Scientist: The site on D-3-phosphoglycerate dehydrogenase from Pediococcus is mostly loops, mixing aromatic rings, charged groups and exposed backbone. A binder has to cover the greasy parts while offering partners to the polar groups it takes away from water.

The target: MENLLILPHNSELDVTTYEKLGVKIFTPETITPNDYAKITIMLGWQLPLSEKILAAPHSDLKWIQTVSAGIDYLPLTELKGKKILVTNMSGVHATPISETVLLYALYFARDFPTVLANDNKHQWAQHSEFANIKTLNQLTWTIFGTGHIGAELARLLKAFHAKTIGVNRTGHTVPSFDKTYAQSDWQQAVAHTDVIVNIMPLTNETTHFFNDQFFQSLNNTYLFVNVGRGKSVQTSALIQALKDHKLQHAALDVFEEEPLPSTSPLWKLSNVLITPHYSAEMADLGNAWQAIFLPNLKAFVKTGNVIENQVNLSNGY

The starting minibinder, 66 residues long: MEPKTPAELNQIENDYLRLFAEYNRLDKELRADPGGGDAEAKRRRRAEVGKELDVAKYLYFNYHVF

Predicted structure:
């Protein structure tokens, strides 16, 4: 019999389905100290309660499902020693972010600025008003970052018959990328590319990775997209590249300073689309979690094992 | 980005999730009963939560979403 503690507040989780699997449900509001040792599954992690349950004498805890991709806040050494399964929520935000990147590309490829300007004026645009119409199958994409988000974007792009190039630390192959390069080989990765997308985490190595040297190496690249971190891009270098026609368009969800000040020159560039750090937004976080958690719960109740997003505690990830 | 301790990372996540859930609950209740007797109090609370949520969302997206 499994005893599930649901730590996050979320009304979209389908608790009735969990109960039909024979699982008893606890929440922070219903659990008592007498129940701590009985908990077999935790969804989420909240201090101090989660540590009290982990430390309970004769604890039956077998599995922790986090609600985040990162697990650095877990006591990983203790969990490994107790052979507790850990699953994470890597990839939950891949869907909204990858769809937002497609929106950016289609916005420019279909000359949607011209469409919207005429629609707002109630005018029927003539063929001659449209510029630079493209289909995504004509474009080669270089995606910096081949984790869950980059791989999902590449998968979607293959449905559009686009060429996909990935950039990661080592140049290792990843499904849905036609070719991959190491980060140190970035010049080769962008030599013949139309769309550049940044989805890299922020590190010492990726801070201002997209700088004057990077942008000045480009030859009229169609679109630069940033949905990673704002500090990966030197803002002055990007602005200069747009003015110098090294780059035709940019679509930016993240910035070195957020909120983006109203005085920023970026607001005045007609070839720049700005969105307010919203690419990860989704209306229904609970259903997104359930897409990972429910299959794991069904497998766990049946076999004692999990099938999605298991973390290897021996490697610390 | 400024390093965070394990406890701070966990707090960032839990604050965001709590505020997100509270905002959505108030929003749903107001759409279902916009003229209810407590609707004005709910609108004020939703606005307060919304401001807190903007801050919490910034931290959550930067530390927990890549």
């Amino acid at each position: 019999m499994e005893n599930l503690l649901i730590l996050p507040h979320n009304s979209e989780l389908d608790v009735t389905t969990y109960e039909k699997l024979g699982v008893k449900i606890f929440t922070p509001e219903t659990i008592t100290p007498n129940d701590y040792a009985k908990i077999t599954i935790m969804l989420g992690w909240q201090l101090p309660l989660s540590e009290k349950i982990l430390a309970a004498p004769h604890s039956d805890l077998k599995w922790i499902q986090t609600v985040s991709a990162g697990i650095d806040y877990l006591p990983l050494t203790e969990l490994k020693g107790k052979k507790i399964l850990v699953t994470n929520m890597s990839g939950v935000h891949a869907t909204p972010i990858s769809e937002t990147v497609l929106l950016y590309a289609l916005y420019f490829a279909r000359d949607f600025p011209t469409v919207l300007a005429n629609d707002n004026k109630h005018q029927w645009a003539q063929h001659s008003e449209f510029a630079n119409i493209k289909t995504l199958n004509q474009l080669t994409w270089t995606i910096f970052g081949t984790g869950h988000i980059g791989a999902e974007l590449a998968r979607l792009l293959k449905a559009f018959h686009a060429k996909t190039i990935g950039v990661n630390r080592t140049g290792h192959t990843v499904p849905s990328f036609d070719k991959t390069y190491a980060q140190s080989d970035w010049q080769q990765a962008v030599a013949h590319t139309d769309v550049i997308v940044n989805i890299m985490p922020l590190t010492n190595e990726t801070t201002h990775f997209f700088n004057d040297q990077f942008f000045q190496s480009l030859n009229n690249t169609y679109l630069f997209v940033n949905v990673g971190r704002g500090k990966s891009v030197q803002t002055s270098a990007l602005i200069q590249a747009l003015k110098d026609h090294k780059l035709q368009h940019a679509a930016l969800d993240v910035f070195e300073e957020e909120p983006l000040p109203s005085t920023s020159p970026l607001w005045k560039l007609s070839n720049v689309l700005i969105t307010p750090h919203y690419s990860a937004e989704m209306a229904d976080l609970g259903n997104a979690w359930q897409a990972i958690f429910l299959p794991n719960l069904k497998a766990f109740v049946k076999t004692g094992n999990v099938i999605e997003n298991q973390v290897n505690l021996s490697n610390g990830y | 980005m400024e390093p965070k301790t394990p406890a701070e990372l966990n707090q960032i996540e839990n604050d965001y999730l709590r505020l997100f859930a509270e905002y959505n609950r108030l929003d749903k209740e107001l759409r279902a009963d916009p003229g209810g007797g407590d609707a004005e109090a709910k609108r004020r609370r939703r606005a307060e939560v919304g401001k807190e949520l903007d801050v919490a969302k910034y931290l959550y997206f930067n530390y927990h979403v890549f």

How do they meet?

Colleague: All the structures and binding outcomes here are computational estimates, and none has been measured. The binder's first helix runs past target Trp45, Tyr73 and Leu285, while its second helix and tail lie by target Arg229 and His277. Each trial edits the best design so far, the incumbent, and is compared with it.

Scientist: What comes of p.Glu13Ile and p.Ala21Gln, in the first helix?

Colleague: The ranking is about level, so the incumbent stays. Ile13 gives up glutamate's hydrogen bonds to target Ser68 and Tyr73 but rests against both, and Gln21 meets target His9 as alanine does. Nonpolar contact may compensate for the lost bonds.

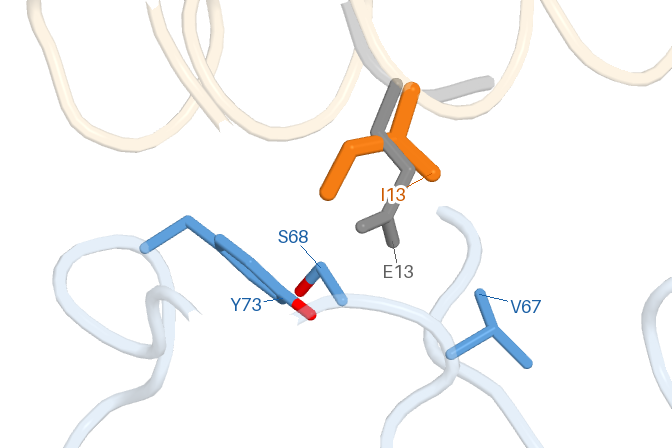
The p.Glu13Ile swap by target Val67, Ser68 and Tyr73, with the old side chain gray, the new orange and target residues blue. These views use one predicted model apiece and draw its polar contacts as dashes; a bond that most other predictions lack is treated as absent in the text.

Scientist: And p.Met1Asp with p.Tyr60Asn?

Colleague: That ranks far worse, and the binder cannot be placed reliably. In the incumbent, Met1 only grazes target Leu202 and Arg229, and Tyr60 only brushes target Val67 and His93, so the contacts don't explain the drop.

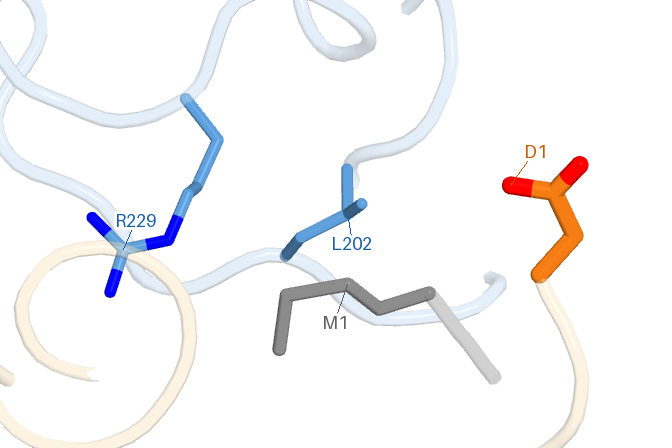
The p.Met1Asp variant laid onto the earlier pose, near target Leu202 and Arg229.

Scientist: How about p.Asn14Phe, p.Asn62Asp and p.Val65Leu?

Colleague: By the model, binding is far less likely, with no dependable arrangement. Phenylalanine cannot replace Asn14's hydrogen bond to the target Trp45 backbone. Binder Asn62 and Val65 hold target Arg229 through their backbones, so any harm to those bonds would be indirect.

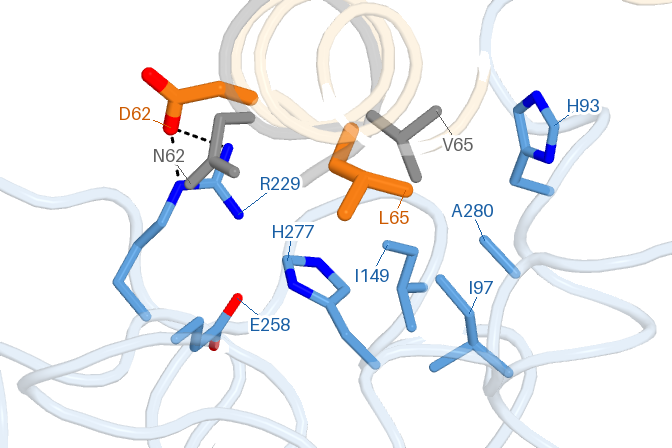
The p.Val65Leu and p.Asn62Asp swaps among target His93, Arg229 and Glu258.

Scientist: What about p.Pro6Lys, p.Glu13Asp and p.Ala21Glu?

Colleague: They are predicted to impair binding greatly, leaving the placement uncertain. Charges replace the binder's nonpolar contacts with target Tyr73 and His9, and the shorter Asp13 may fail to reach target Ser68 and Tyr73.

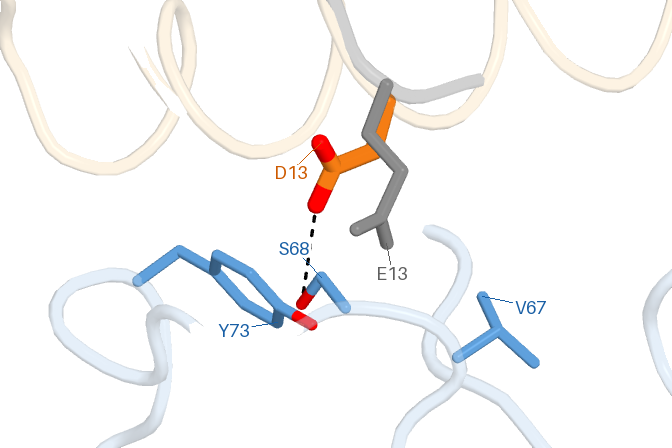
The p.Glu13Asp swap beside target Val67, Ser68 and Tyr73.

Scientist: How do p.Ala7Ile, p.Asn14Leu and p.Phe20Tyr fare?

Colleague: The design ranks worse. Tyr20 adds hydrogen bonds to the backbone of target Met282, Ala283 and Leu285, but Leu14 loses the bond to target Trp45, and binder Phe61 leaves target Glu281. Binder position 7 stays marginal. The losses seem to outweigh the gain.

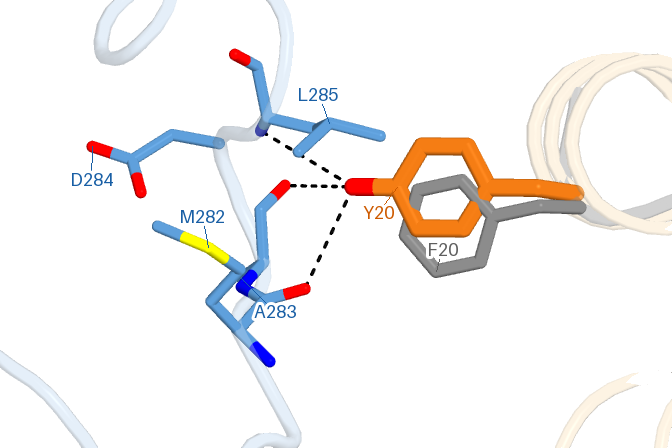
The p.Phe20Tyr swap alongside target Met282 through Leu285.

Scientist: And p.Glu13Arg, p.Ala21Gly and p.Tyr58Asn?

Colleague: Affinity is expected to fall sharply, and no trustworthy complex emerges. Arg13 puts a longer, oppositely charged chain where glutamate meets target Ser68 and Tyr73. Glycine may loosen the first helix, and Asn58 removes the ring lying against target Glu258.

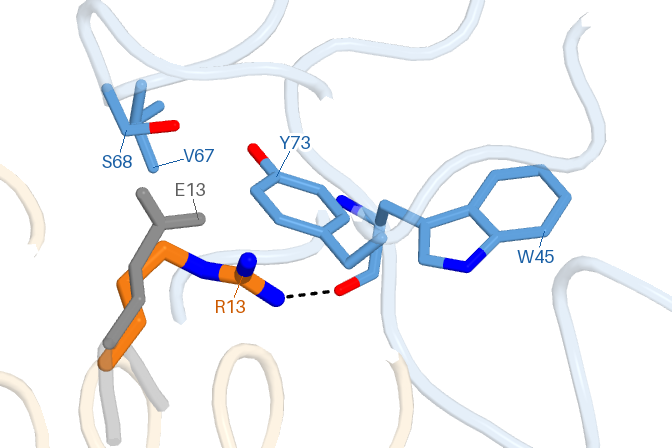
The p.Glu13Arg swap near target Trp45, Ser68 and Tyr73.

Scientist: What happens with p.Phe20His and p.Asn24Tyr?

Colleague: The pair ranks better and is carried forward. His20 keeps contact with target Leu285, adds Ala283 and hydrogen-bonds to the Met282 backbone. Where asparagine only skims target Ala283, Tyr24 lies against it and bonds to target Glu281. Binder Leu17 also gains target Val67. Rings with polar groups plausibly suit this loop by both covering it and bonding to it.

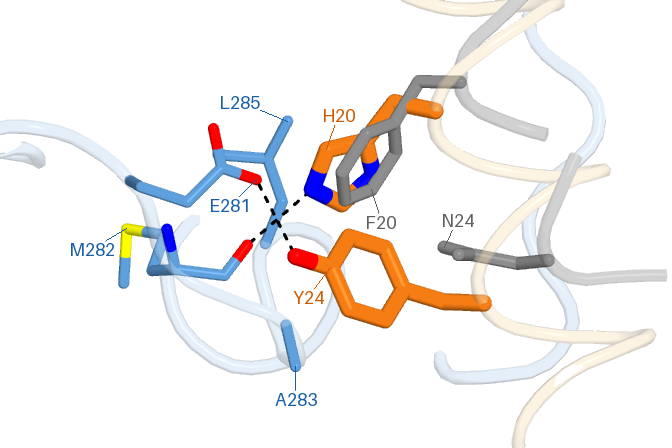
The p.Phe20His and p.Asn24Tyr swaps by target Glu281, Met282, Ala283 and Leu285.

Scientist: From there, what of p.His20Leu, p.Phe61Asn and p.Asn62Asp?

Colleague: They rank far worse, without a credible binding position. Leucine cannot make histidine's bond to target Met282, and Asn61 lacks the ring that sits against target His277 and Ala280. Asp62 again accompanies a large drop, though never alone.

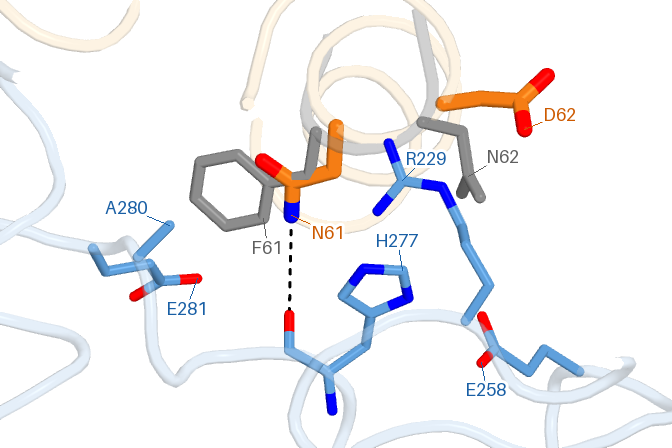
The p.Phe61Asn and p.Asn62Asp swaps near target Arg229, His277 and Ala280.

Scientist: And p.Leu17Ile with p.His20Tyr?

Colleague: Predicted binding is essentially unchanged, so neither is kept. Ile17 touches target Val67 and Trp289 just as leucine does. Tyr20 bonds along the target backbone from Met282 to Leu285, while binder Phe66 trades target Ile149 and Ile199 for Pro201. Extra hydrogen bonds need not raise the ranking.

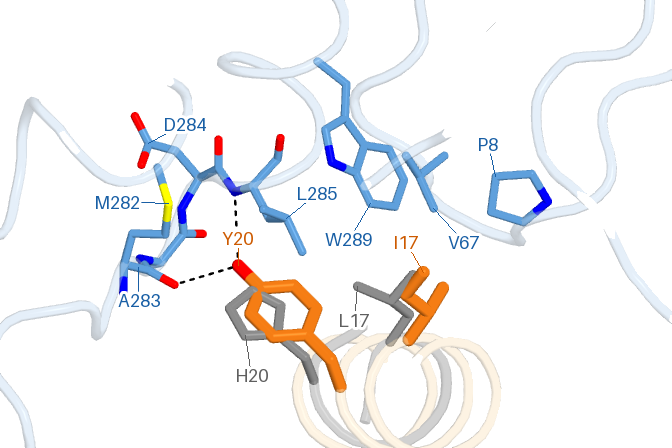
The p.His20Tyr and p.Leu17Ile swaps with target Val67, Met282, Leu285 and Trp289.

Scientist: What do p.Glu13Pro, p.Asn14Gln and p.Tyr60Phe do?

Colleague: They are expected to reduce affinity greatly. The first helix loses its hydrogen bonds to target Ser68, Tyr73 and Trp45, and binder Val65 releases target Arg229. Proline, lacking a backbone NH, may distort the helix. Phe60 remains as peripheral as the tyrosine.

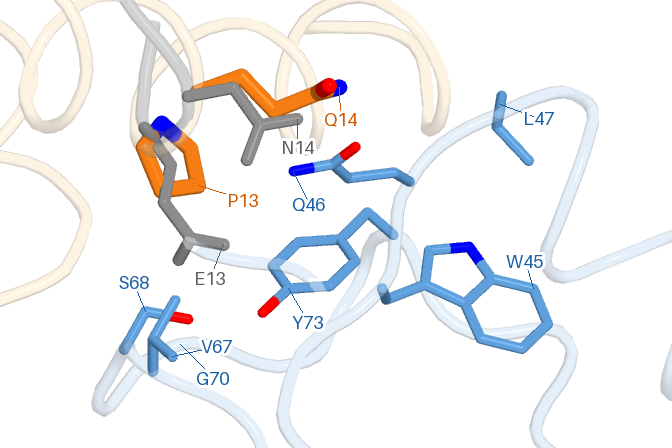
The p.Glu13Pro and p.Asn14Gln swaps facing target Trp45, Gln46, Ser68 and Tyr73.

Scientist: How about p.Glu13Asn, p.His20Arg and p.Tyr60Glu?

Colleague: This one is less likely to bind, by the model. Arg20 bonds to the backbone of target Met282 and Ala283, but Asn13 scarcely reaches target Ser68 and Tyr73, and Glu60 finds no lasting partner. Binder Tyr24 also loses its hold, and gains elsewhere apparently don't compensate.

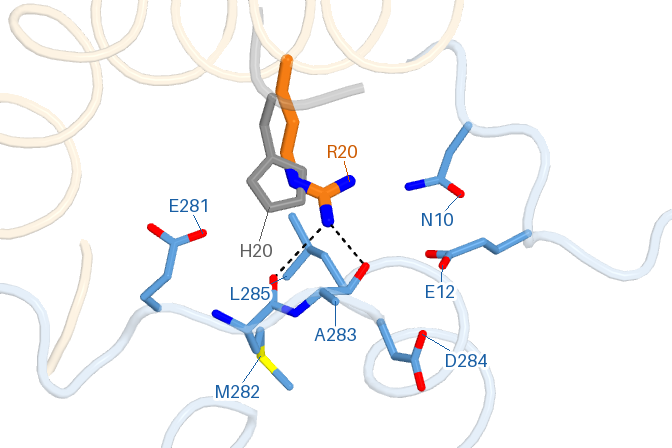
The p.His20Arg swap beside target Glu281 through Leu285.

Scientist: And p.Arg25Gln, p.Tyr60Phe and p.Phe66Met?

Colleague: Together they are predicted to improve binding, giving a new incumbent. Gln25 hydrogen-bonds to target Ser11, where arginine has no consistent partner, and Phe60 settles against target Ser68. In the tail, Met66 keeps target Ile199 and Arg229 but gives up others, including Ile97 and Ile149. The new contacts may explain the gain, but no swap is isolated.

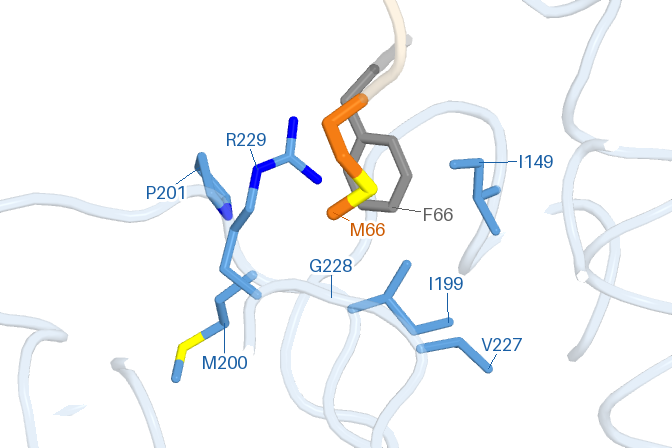
The p.Phe66Met swap among target Ile149, Ile199 and Arg229.

Scientist: What follows from p.Tyr24Met, p.Val65Tyr and p.Met66Trp?

Colleague: A far worse ranking. Trp66 reaches target His93 and Ile97, while Tyr65 loses valine's contact with that histidine. The backbone bonds from binder positions 62 and 65 to target Arg229 disappear, suggesting that the bulky rings displace the tail. Met24 also forfeits the bond to target Glu281.

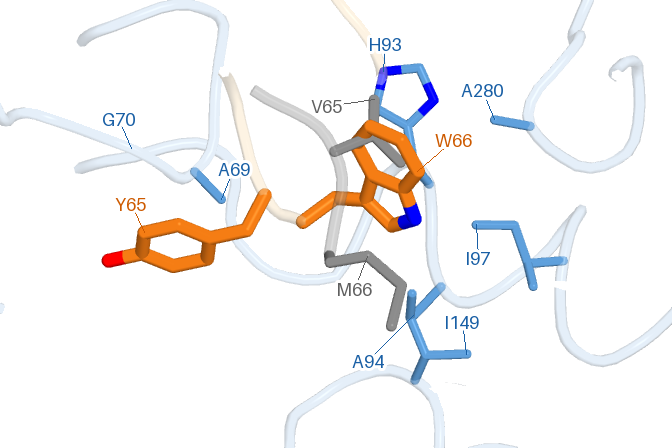
The p.Met66Trp and p.Val65Tyr swaps near target Ala69, His93 and Ile97, with the old binder laid onto the new pose.

Scientist: What about p.Leu17Thr, p.Lys57Arg and p.Tyr58Ile?

Colleague: These are expected to enhance affinity, and all join the incumbent. Lys57 hardly meets target Glu281, whereas Arg57 lies against it and bonds to the backbone of target Pro276 and His277, probably helped by its broad guanidinium donor group. Thr17 keeps target Trp289 but loses Val67, and Ile58 eases off target Glu258. Meanwhile binder Tyr16 and His20 gain bonds to target Glu281, and Phe61 reaches target Tyr278, so the benefit may be shared.

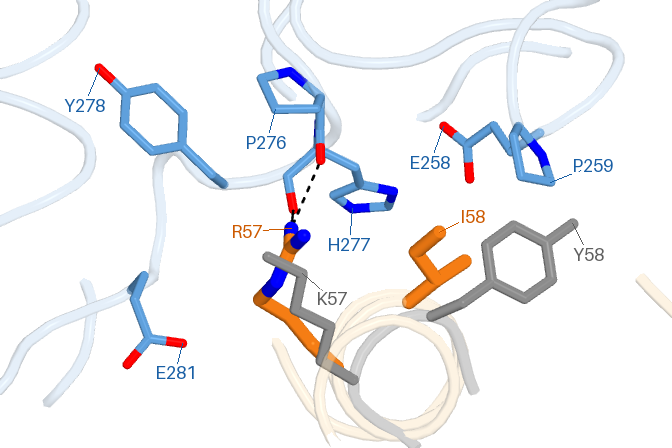
The p.Lys57Arg and p.Tyr58Ile swaps by target Glu258, Pro276, His277 and Glu281.

Scientist: And p.Asn14Asp, p.Phe61Arg and p.Met66Phe?

Colleague: The model makes binding far less likely. Arg61 forms a salt bridge with target Asp253 and new hydrogen bonds, but brings its positive charge near target Arg229 and drops the ring's contacts with target Tyr278, Ala280 and Glu281. Asp14 loses the target Trp45 bond, perhaps because it cannot donate one. Phe66 adds target Ile149, evidently without rescuing the design.

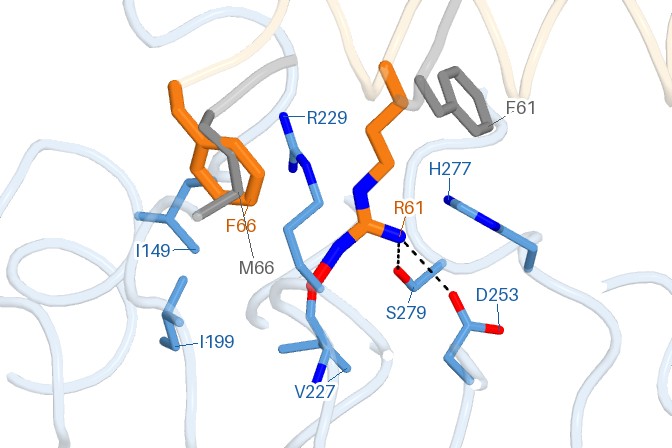
The p.Phe61Arg and p.Met66Phe swaps among target Ile149, Arg229, Asp253 and His277.

Scientist: How do p.Glu13His and p.Asn14Val fare?

Colleague: They rank worse. His13 touches target Tyr73 and Val14 touches target Gln46, but neither preserves the original hydrogen bonds, a likely cost. Binder Phe60 also slips off target Ser68.

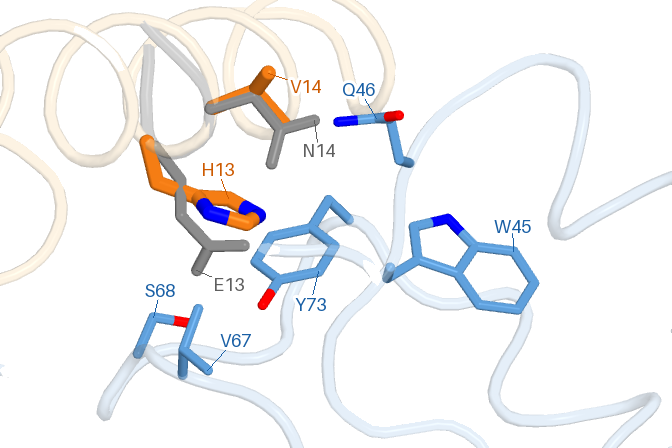
The p.Glu13His and p.Asn14Val swaps near target Trp45, Gln46, Ser68 and Tyr73.

Scientist: Which design is best overall?

Colleague: The incumbent carrying p.Leu17Thr, p.Phe20His, p.Asn24Tyr, p.Arg25Gln, p.Lys57Arg, p.Tyr58Ile, p.Tyr60Phe and p.Phe66Met. It ranks far better than the start, with a confidently predicted interface.

Its sequence: MEPKTPAELNQIENDYTRLHAEYYQLDKELRADPGGGDAEAKRRRRAEVGKELDVARILFFNYHVM

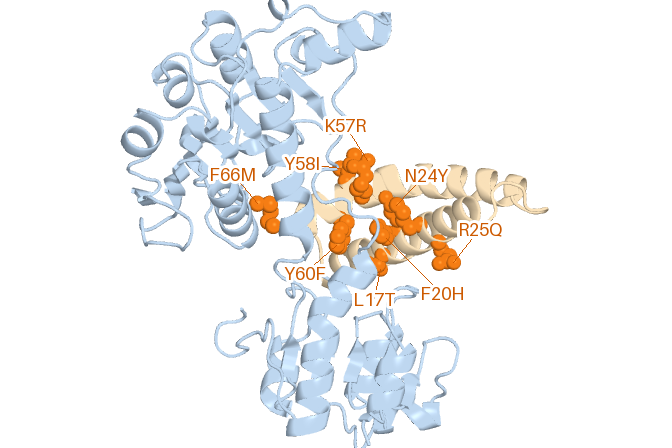
The final complex, with the target pale blue, the binder pale orange and side chains that differ from the start as orange spheres.

Scientist: So what does this target want from a binder?

Colleague: Since the swaps come in groups, preferences at single positions are inferences. On the first helix, the predictions favor Glu13 facing target Ser68 and Tyr73, though isoleucine appears tolerated, and Asn14 bonding to the target Trp45 backbone. Every trial replacing that asparagine ranks lower. They also favor polar rings at binder positions 20 and 24 against the target's Glu281 to Leu285 loop, and a neutral amide at 25 for target Ser11.

On the second helix and tail, they favor arginine at 57 for the target backbone, phenylalanines at 60 and 61, compact valine at 65 and flexible methionine at 66, with the binder backbone positioned to hold target Arg229. They argue against proline within the first helix, polar replacements for Phe61, aspartate at 62, and large rings at 65 and 66 together.